# Designing a nanobody against a Streptomyces ACT domain-containing protein

The target is an ACT domain-containing protein from Streptomyces.

Target sequence: MDHYIVSADLVPGNRSTSLRIMATLHSRNADIHEVSFRRRPAGTSVFSAVVCADPERLDHLVAALGRLVHVTGVTARRTPQVLRQP

Starting nanobody, numbered sequentially along the chain: QVQLQESGGGLVQPGGSLRLSCAASGFTSSIQVERWYRQAPGEEREFVAFIYIRLGVTNYADSVKGRFTISRDNGKNTLYLQMNSLKPEDTAVYFCVARDATGEESWGQGTQVTVSS

Here is the predicted structure of the unmutated complex.
Amino acid sequence: MDHYIVSADLVPGNRSTSLRIMATLHSRNADIHEVSFRRRPAGTSVFSAVVCADPERLDHLVAALGRLVHVTGVTARRTPQVLRQP
Amino acid sequence: QVQLQESGGGLVQPGGSLRLSCAASGFTSSIQVERWYRQAPGEEREFVAFIYIRLGVTNYADSVKGRFTISRDNGKNTLYLQMNSLKPEDTAVYFCVARDATGEESWGQGTQVTVSS
Repeated sequence: MDHYIVSADLVPGNRSTSLRIMATLHSRNADIHEVSFRRRPAGTSVFSAVVCADPERLDHLVAALGRLVHVTGVTARRTPQVLRQP
Repeated sequence: QVQLQESGGGLVQPGGSLRLSCAASGFTSSIQVERWYRQAPGEEREFVAFIYIRLGVTNYADSVKGRFTISRDNGKNTLYLQMNSLKPEDTAVYFCVARDATGEESWGQGTQVTVSS
């Protein structure tokens, strides 16, 4: 399994889509390591999550996020990750 | 870099159809998402549709759903927008946009679509 940054672009003025994204990640048992939300100056927003997944599960997650209302794009990239050890 | 060139805009009557094309060239293998945006005079750019290239996943703005279809010919690196049942409200400059995995975007120059009787 590898770490990926999955990013979803959101339309301006939408307040509930971040909640729907988190619900989608949860319902698909995504192994979430980081979450960020950034609002751009024009009111558009980017929701990003670092997840640990295999490529097939990543594809299913990307597809699910891409079909959400008010999502205007989804990208995913592999990220170099130094795993924290206990 | 990615270069984008739009074509297929023009004048059409209400209820008519147009197909827009956007040819991509340059470093195209890094593109993950392509989108159509539109901008009417005096308005902000409005999202129209996107495609996640590898999986063929699409989504649309509510205002165009059921009337517009985004598609891509991966062999030609060409994005399409099939616009059916056009309305005067669809009059705008249409832009294609490509986004790679790092979040870097490239925009086309735009093509004018005018819907009037």

All structures and binding effects here are computed predictions, not measurements.

1. V57Y sharply reduces predicted binding. In the starting design, this CDR2 valine rests against A63 and G66 on a target helix, whereas the mutant has no reliable binding pose. Such small target residues allow a close approach, which may leave too little room for a tyrosine ring.

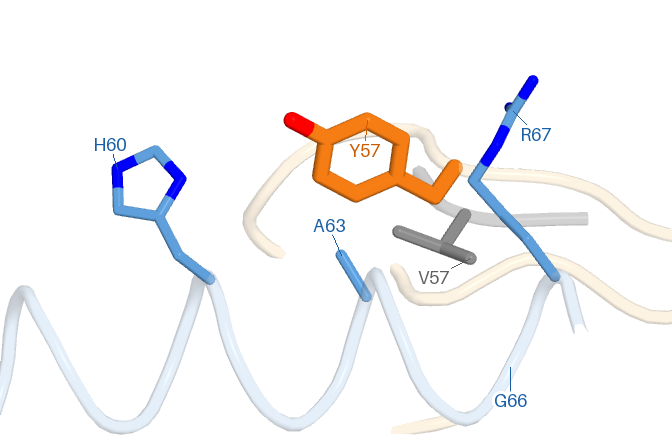
V57Y, with the old side chain in gray, the new one in orange and target residues H60, A63, G66 and R67 in blue. These views use one predicted model apiece and draw its polar contacts as dashes; some don't hold up in repeat predictions, and the text doesn't count them.

2. Q32Y/R35S is predicted to be strongly deleterious. In CDR1, Q32 lies against target T75 and hydrogen bonds to the backbone of A76, while R35 forms a salt bridge with target D9. With both replaced, the nanobody cannot be placed with confidence, and either substitution could be responsible.

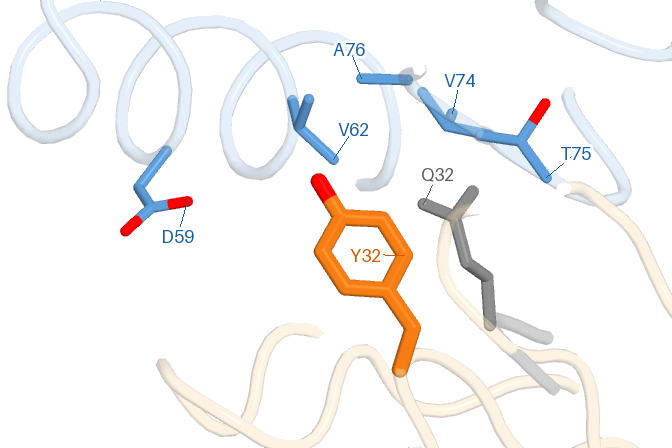
Q32Y with target residues D59, V62, V74, T75 and A76.

3. With Q32M/R99A, predicted binding is greatly reduced. Methionine lacks the hydrogen-bonding amide of Q32, and alanine cannot reproduce the salt bridge between R99, in CDR3, and target D9. Removing the arginine's charge from near target R40 apparently does not compensate, as no convincing complex emerges.

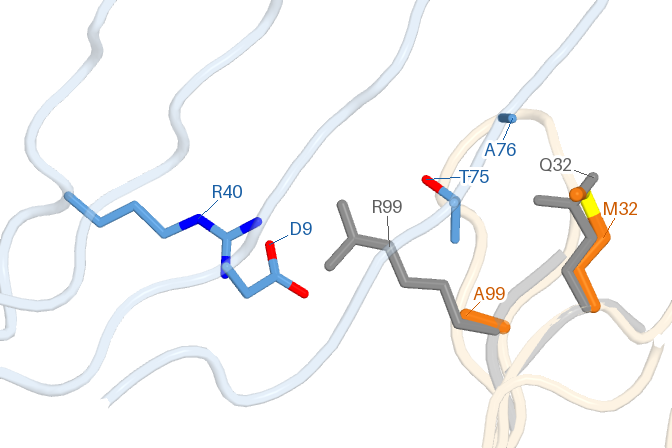
Q32M/R99A laid onto the earlier pose, near target D9, R40, T75 and A76.

4. R35Y greatly improves predicted binding and becomes the best design so far. The salt bridge to target D9 disappears, and the tyrosine instead settles against G73 on a target strand. That salt bridge is evidently dispensable. Glycine leaves the strand's surface exposed, and a flat ring may cover it better than arginine does.

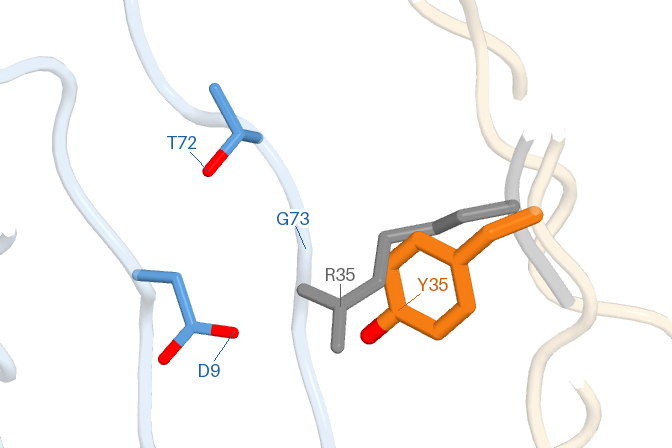
R35Y beside target D9, T72 and G73.

5. V33M/Y52S is predicted to be highly deleterious. V33 in CDR1 only grazes target V74 and T75, while Y52 in CDR2 covers the hydrophobic target pair V62 and V74. The mutant has no dependable pose. Serine may uncover that patch, methionine may crowd the strand, or both.

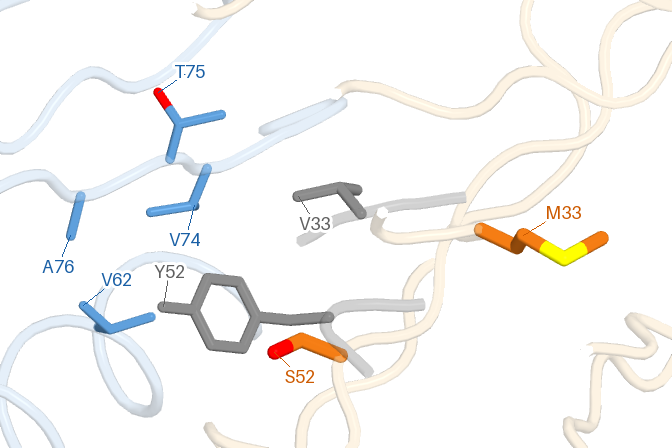
V33M/Y52S laid onto the earlier pose, with target V62, V74, T75 and A76.

6. Y35K/D100T improves predicted binding, and both substitutions are carried forward. Lysine trades the ring's contact with target G73 for a salt bridge to D9 and a hydrogen bond to the T72 backbone, although binder E105 now sits near the like-charged D9. CDR3 position 100 only brushes target T75, before and after. The lysine's polar contacts are a plausible explanation, but losing the aspartate's charge could also contribute.

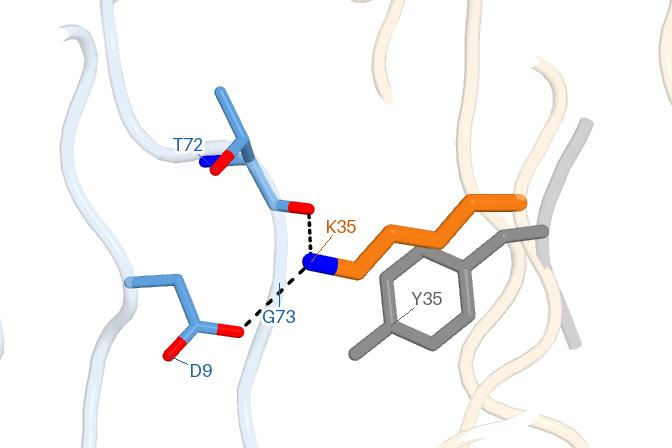
Y35K beside target D9, T72 and G73.

7. Predicted binding is reduced by F50W/Y52F, both in CDR2. Tryptophan keeps the contacts of F50 with target G66, T72 and G73, reaches V74 and hydrogen bonds to the V71 backbone. Meanwhile, binder N59 loses its own bond to V71, and F52 still covers target V62 and V74. The exchange of hydrogen bonds may be unfavorable, though the missing Y52 hydroxyl could matter too.

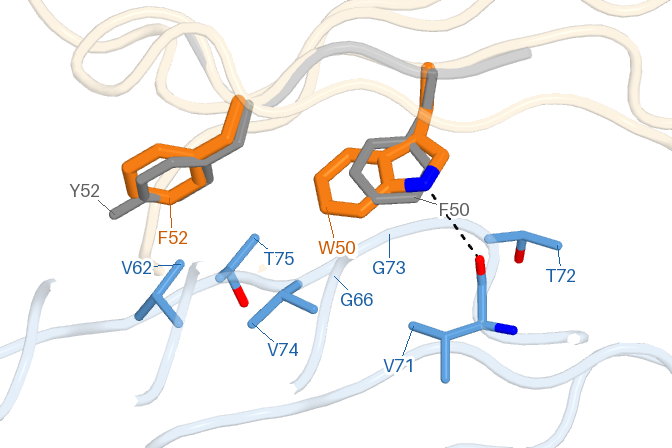
F50W/Y52F with target V62, G66 and V71 through T75.

8. Q32S/K35N causes a large reduction in predicted binding. Both CDR1 side chains become shorter, and the pose is no longer well defined. Serine may not reach target T75 and A76 as glutamine does, and neutral asparagine cannot replace the lysine's salt bridge to target D9.

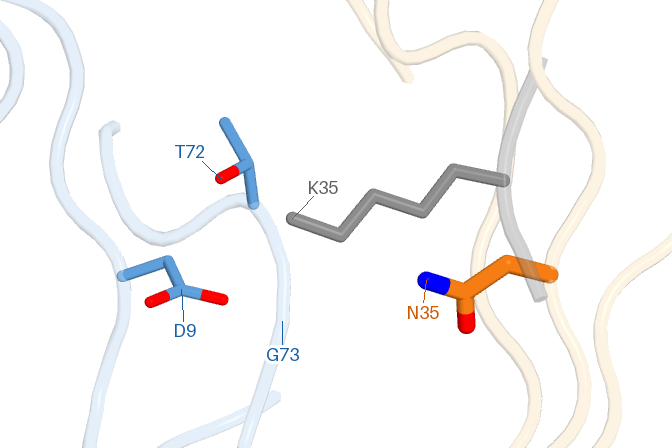
K35N near target D9, T72 and G73.

9. L55I/T102W is predicted to be strongly deleterious. L55 in CDR2 touches D59 and V62 on the target helix, but isoleucine keeps only D59. In CDR3, the threonine's glancing contact with target R77 gives way to a tryptophan with no consistent partner. The pose also shifts, which could reflect either the altered branching or the added bulk.

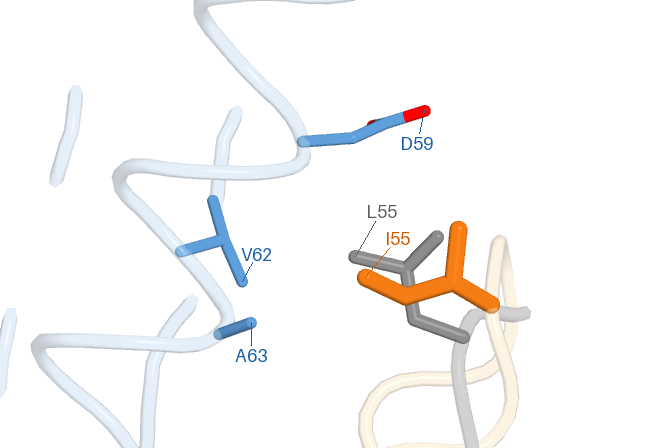
L55I with target D59, V62 and A63.

10. F50Q/A101Y greatly reduces predicted binding. The mutant removes the CDR2 ring that lies across target G66, V71, T72 and G73, and enlarges a CDR3 alanine that sits against target R77. No reliable complex results, perhaps through lost packing at the first site or crowding at the second.

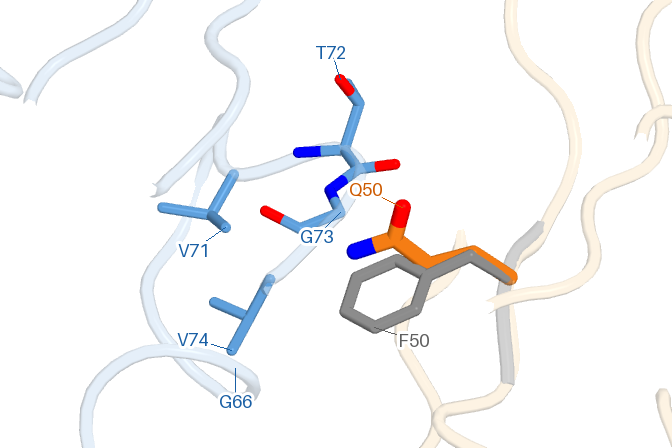
F50Q laid onto the earlier pose, with target G66 and V71 through V74.

11. F50Y/R99Q is predicted to be beneficial, giving a new best design so far. Y50 keeps a ring against target G66, T72 and G73 and adds a hydrogen bond to the G66 backbone. Q99 stays against target T75 and replaces the salt bridge to D9 with a hydrogen bond. Nearby in CDR3, the A101 backbone now bonds to target T75, and T102 rests on target R77. The gain could come from either substitution or both.

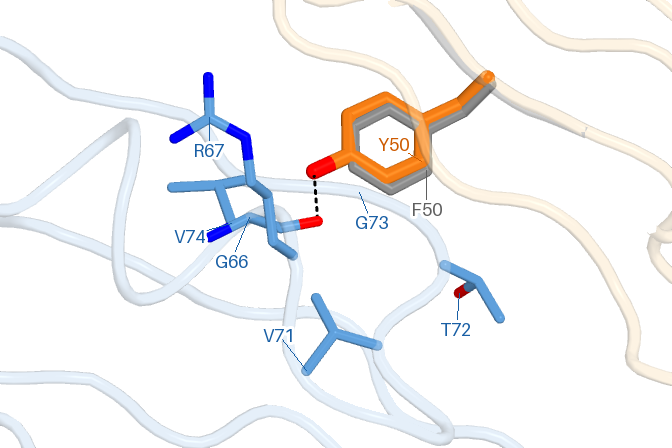
F50Y with target G66, R67 and V71 through V74.

12. For R54N/N59Y, predicted binding is sharply reduced. In CDR2, R54 forms a salt bridge with target D59, while binder N59 lies against target R67 and hydrogen bonds to the backbone of G66, L68 and V71. The mutant alters both polar anchors at once and yields no trustworthy pose.

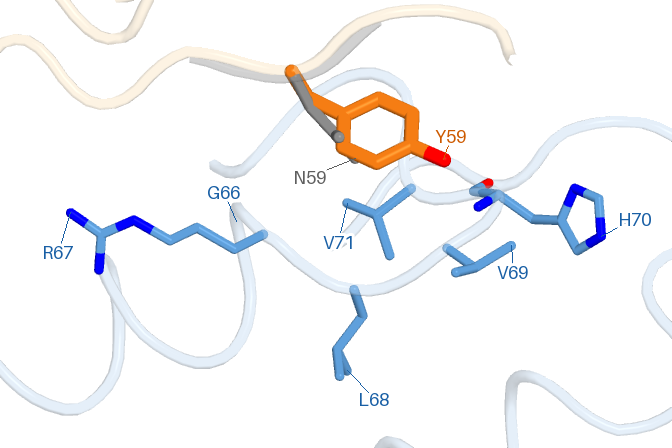
N59Y laid onto the earlier pose, with target G66 through V71.

13. V33T leaves predicted binding essentially unchanged and is not kept. Where the CDR1 valine only skims the target strand, threonine hydrogen bonds to the V74 backbone, and binder Y50 also gains contact with V74. The new bond may only repay the cost of taking a hydroxyl out of water.

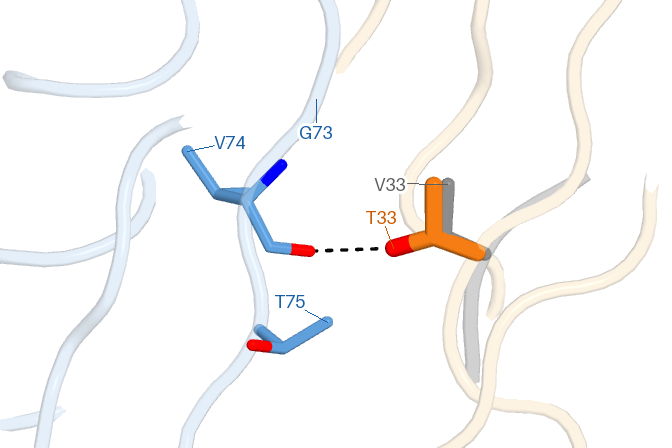
V33T beside target G73, V74 and T75.

14. V57I is predicted to be neutral, so valine stays. Both side chains lie against target A63, G66 and R67. Together with V57Y, this suggests that the site accepts a slightly larger aliphatic residue but not a bulky ring.

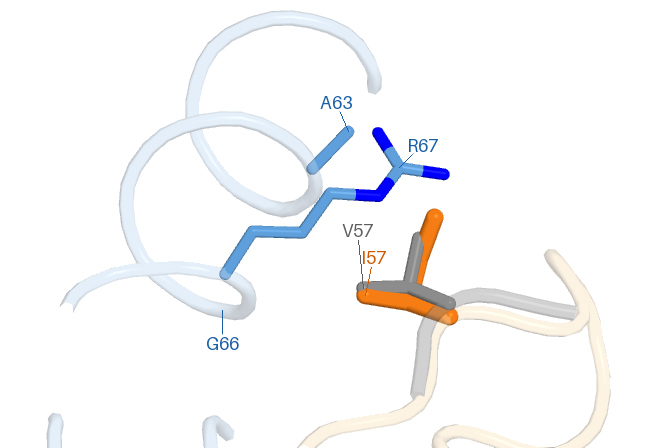
V57I against target A63, G66 and R67.

15. L55P/T58I strongly reduces predicted binding. Proline loses the leucine's contacts with target D59 and V62. Position 58, already marginal beside target G66 and R67, keeps no stable contact, and binder V57 loses touch with R67. Either substitution may reshape CDR2, as proline restricts the backbone and isoleucine removes a hydroxyl.

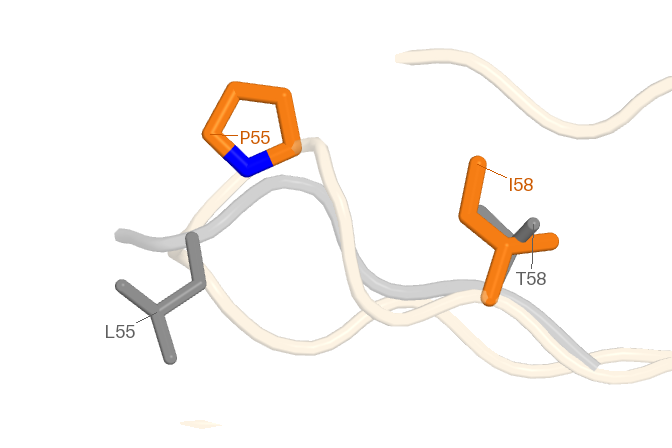
L55P/T58I with the old binder laid onto the new pose, where no target residue is close enough to be drawn.

16. N59Y alone is predicted to be highly deleterious. The asparagine's compact amide bonds to target G66, L68 and V71, where the helix runs into a loop. Tyrosine probably cannot match that geometry, and the mutant has no credible pose. This substitution is enough to account for mutant 12, leaving the effect of R54N unknown.

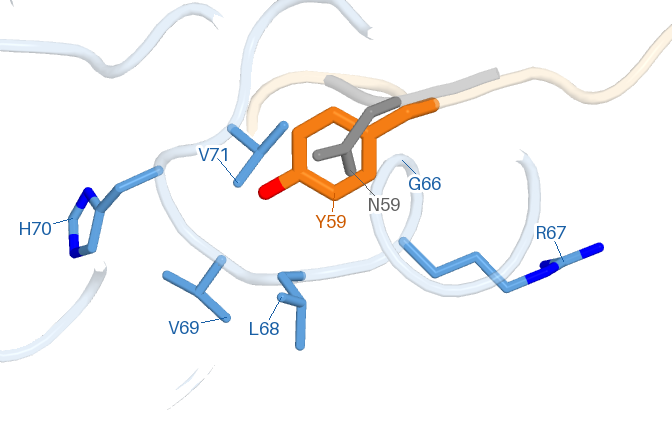
N59Y with target G66, R67, L68, V69, H70 and V71.

The best design overall is mutant 11, which carries R35K/F50Y/R99Q/D100T relative to the start. Its predicted binding is greatly improved, and its interface is modelled with confidence.

Final sequence: QVQLQESGGGLVQPGGSLRLSCAASGFTSSIQVEKWYRQAPGEEREFVAYIYIRLGVTNYADSVKGRFTISRDNGKNTLYLQMNSLKPEDTAVYFCVAQTATGEESWGQGTQVTVSS

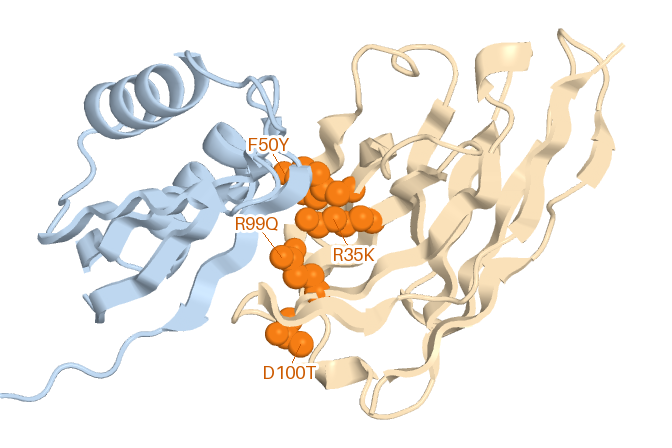
The final complex, with the target in pale blue, the binder in pale orange and the side chains that differ from the start as orange spheres.

The predictions favor a binder that covers the target helix from D59 to R67 and the neighboring strand from T72 to R77, combining close packing with hydrogen bonds to exposed backbone. In CDR2, that means asparagine at 59, valine or isoleucine at 57, and aromatic rings at 50 and 52, both tyrosine in the best combination. Binder L55 and R54 meet the helix around target D59, while framework F47 rests on target T72.

Along the strand and at target D9, the favored binder set is Q32, K35 and Q99, accompanied by T100 and the small A101 and T102. Position 35 also does well with tyrosine, and both options are preferred to the starting design with its arginine, so a salt bridge alone is a poor guide.

The clearest substitutions to avoid are tyrosines at binder positions 57 and 59. Paired mutants also argue, less directly, against removing the rings at 50 or 52, replacing Q32 or L55, and adding bulk at 101 or 102. An extra hydrogen bond, as with V33T, need not improve predicted binding.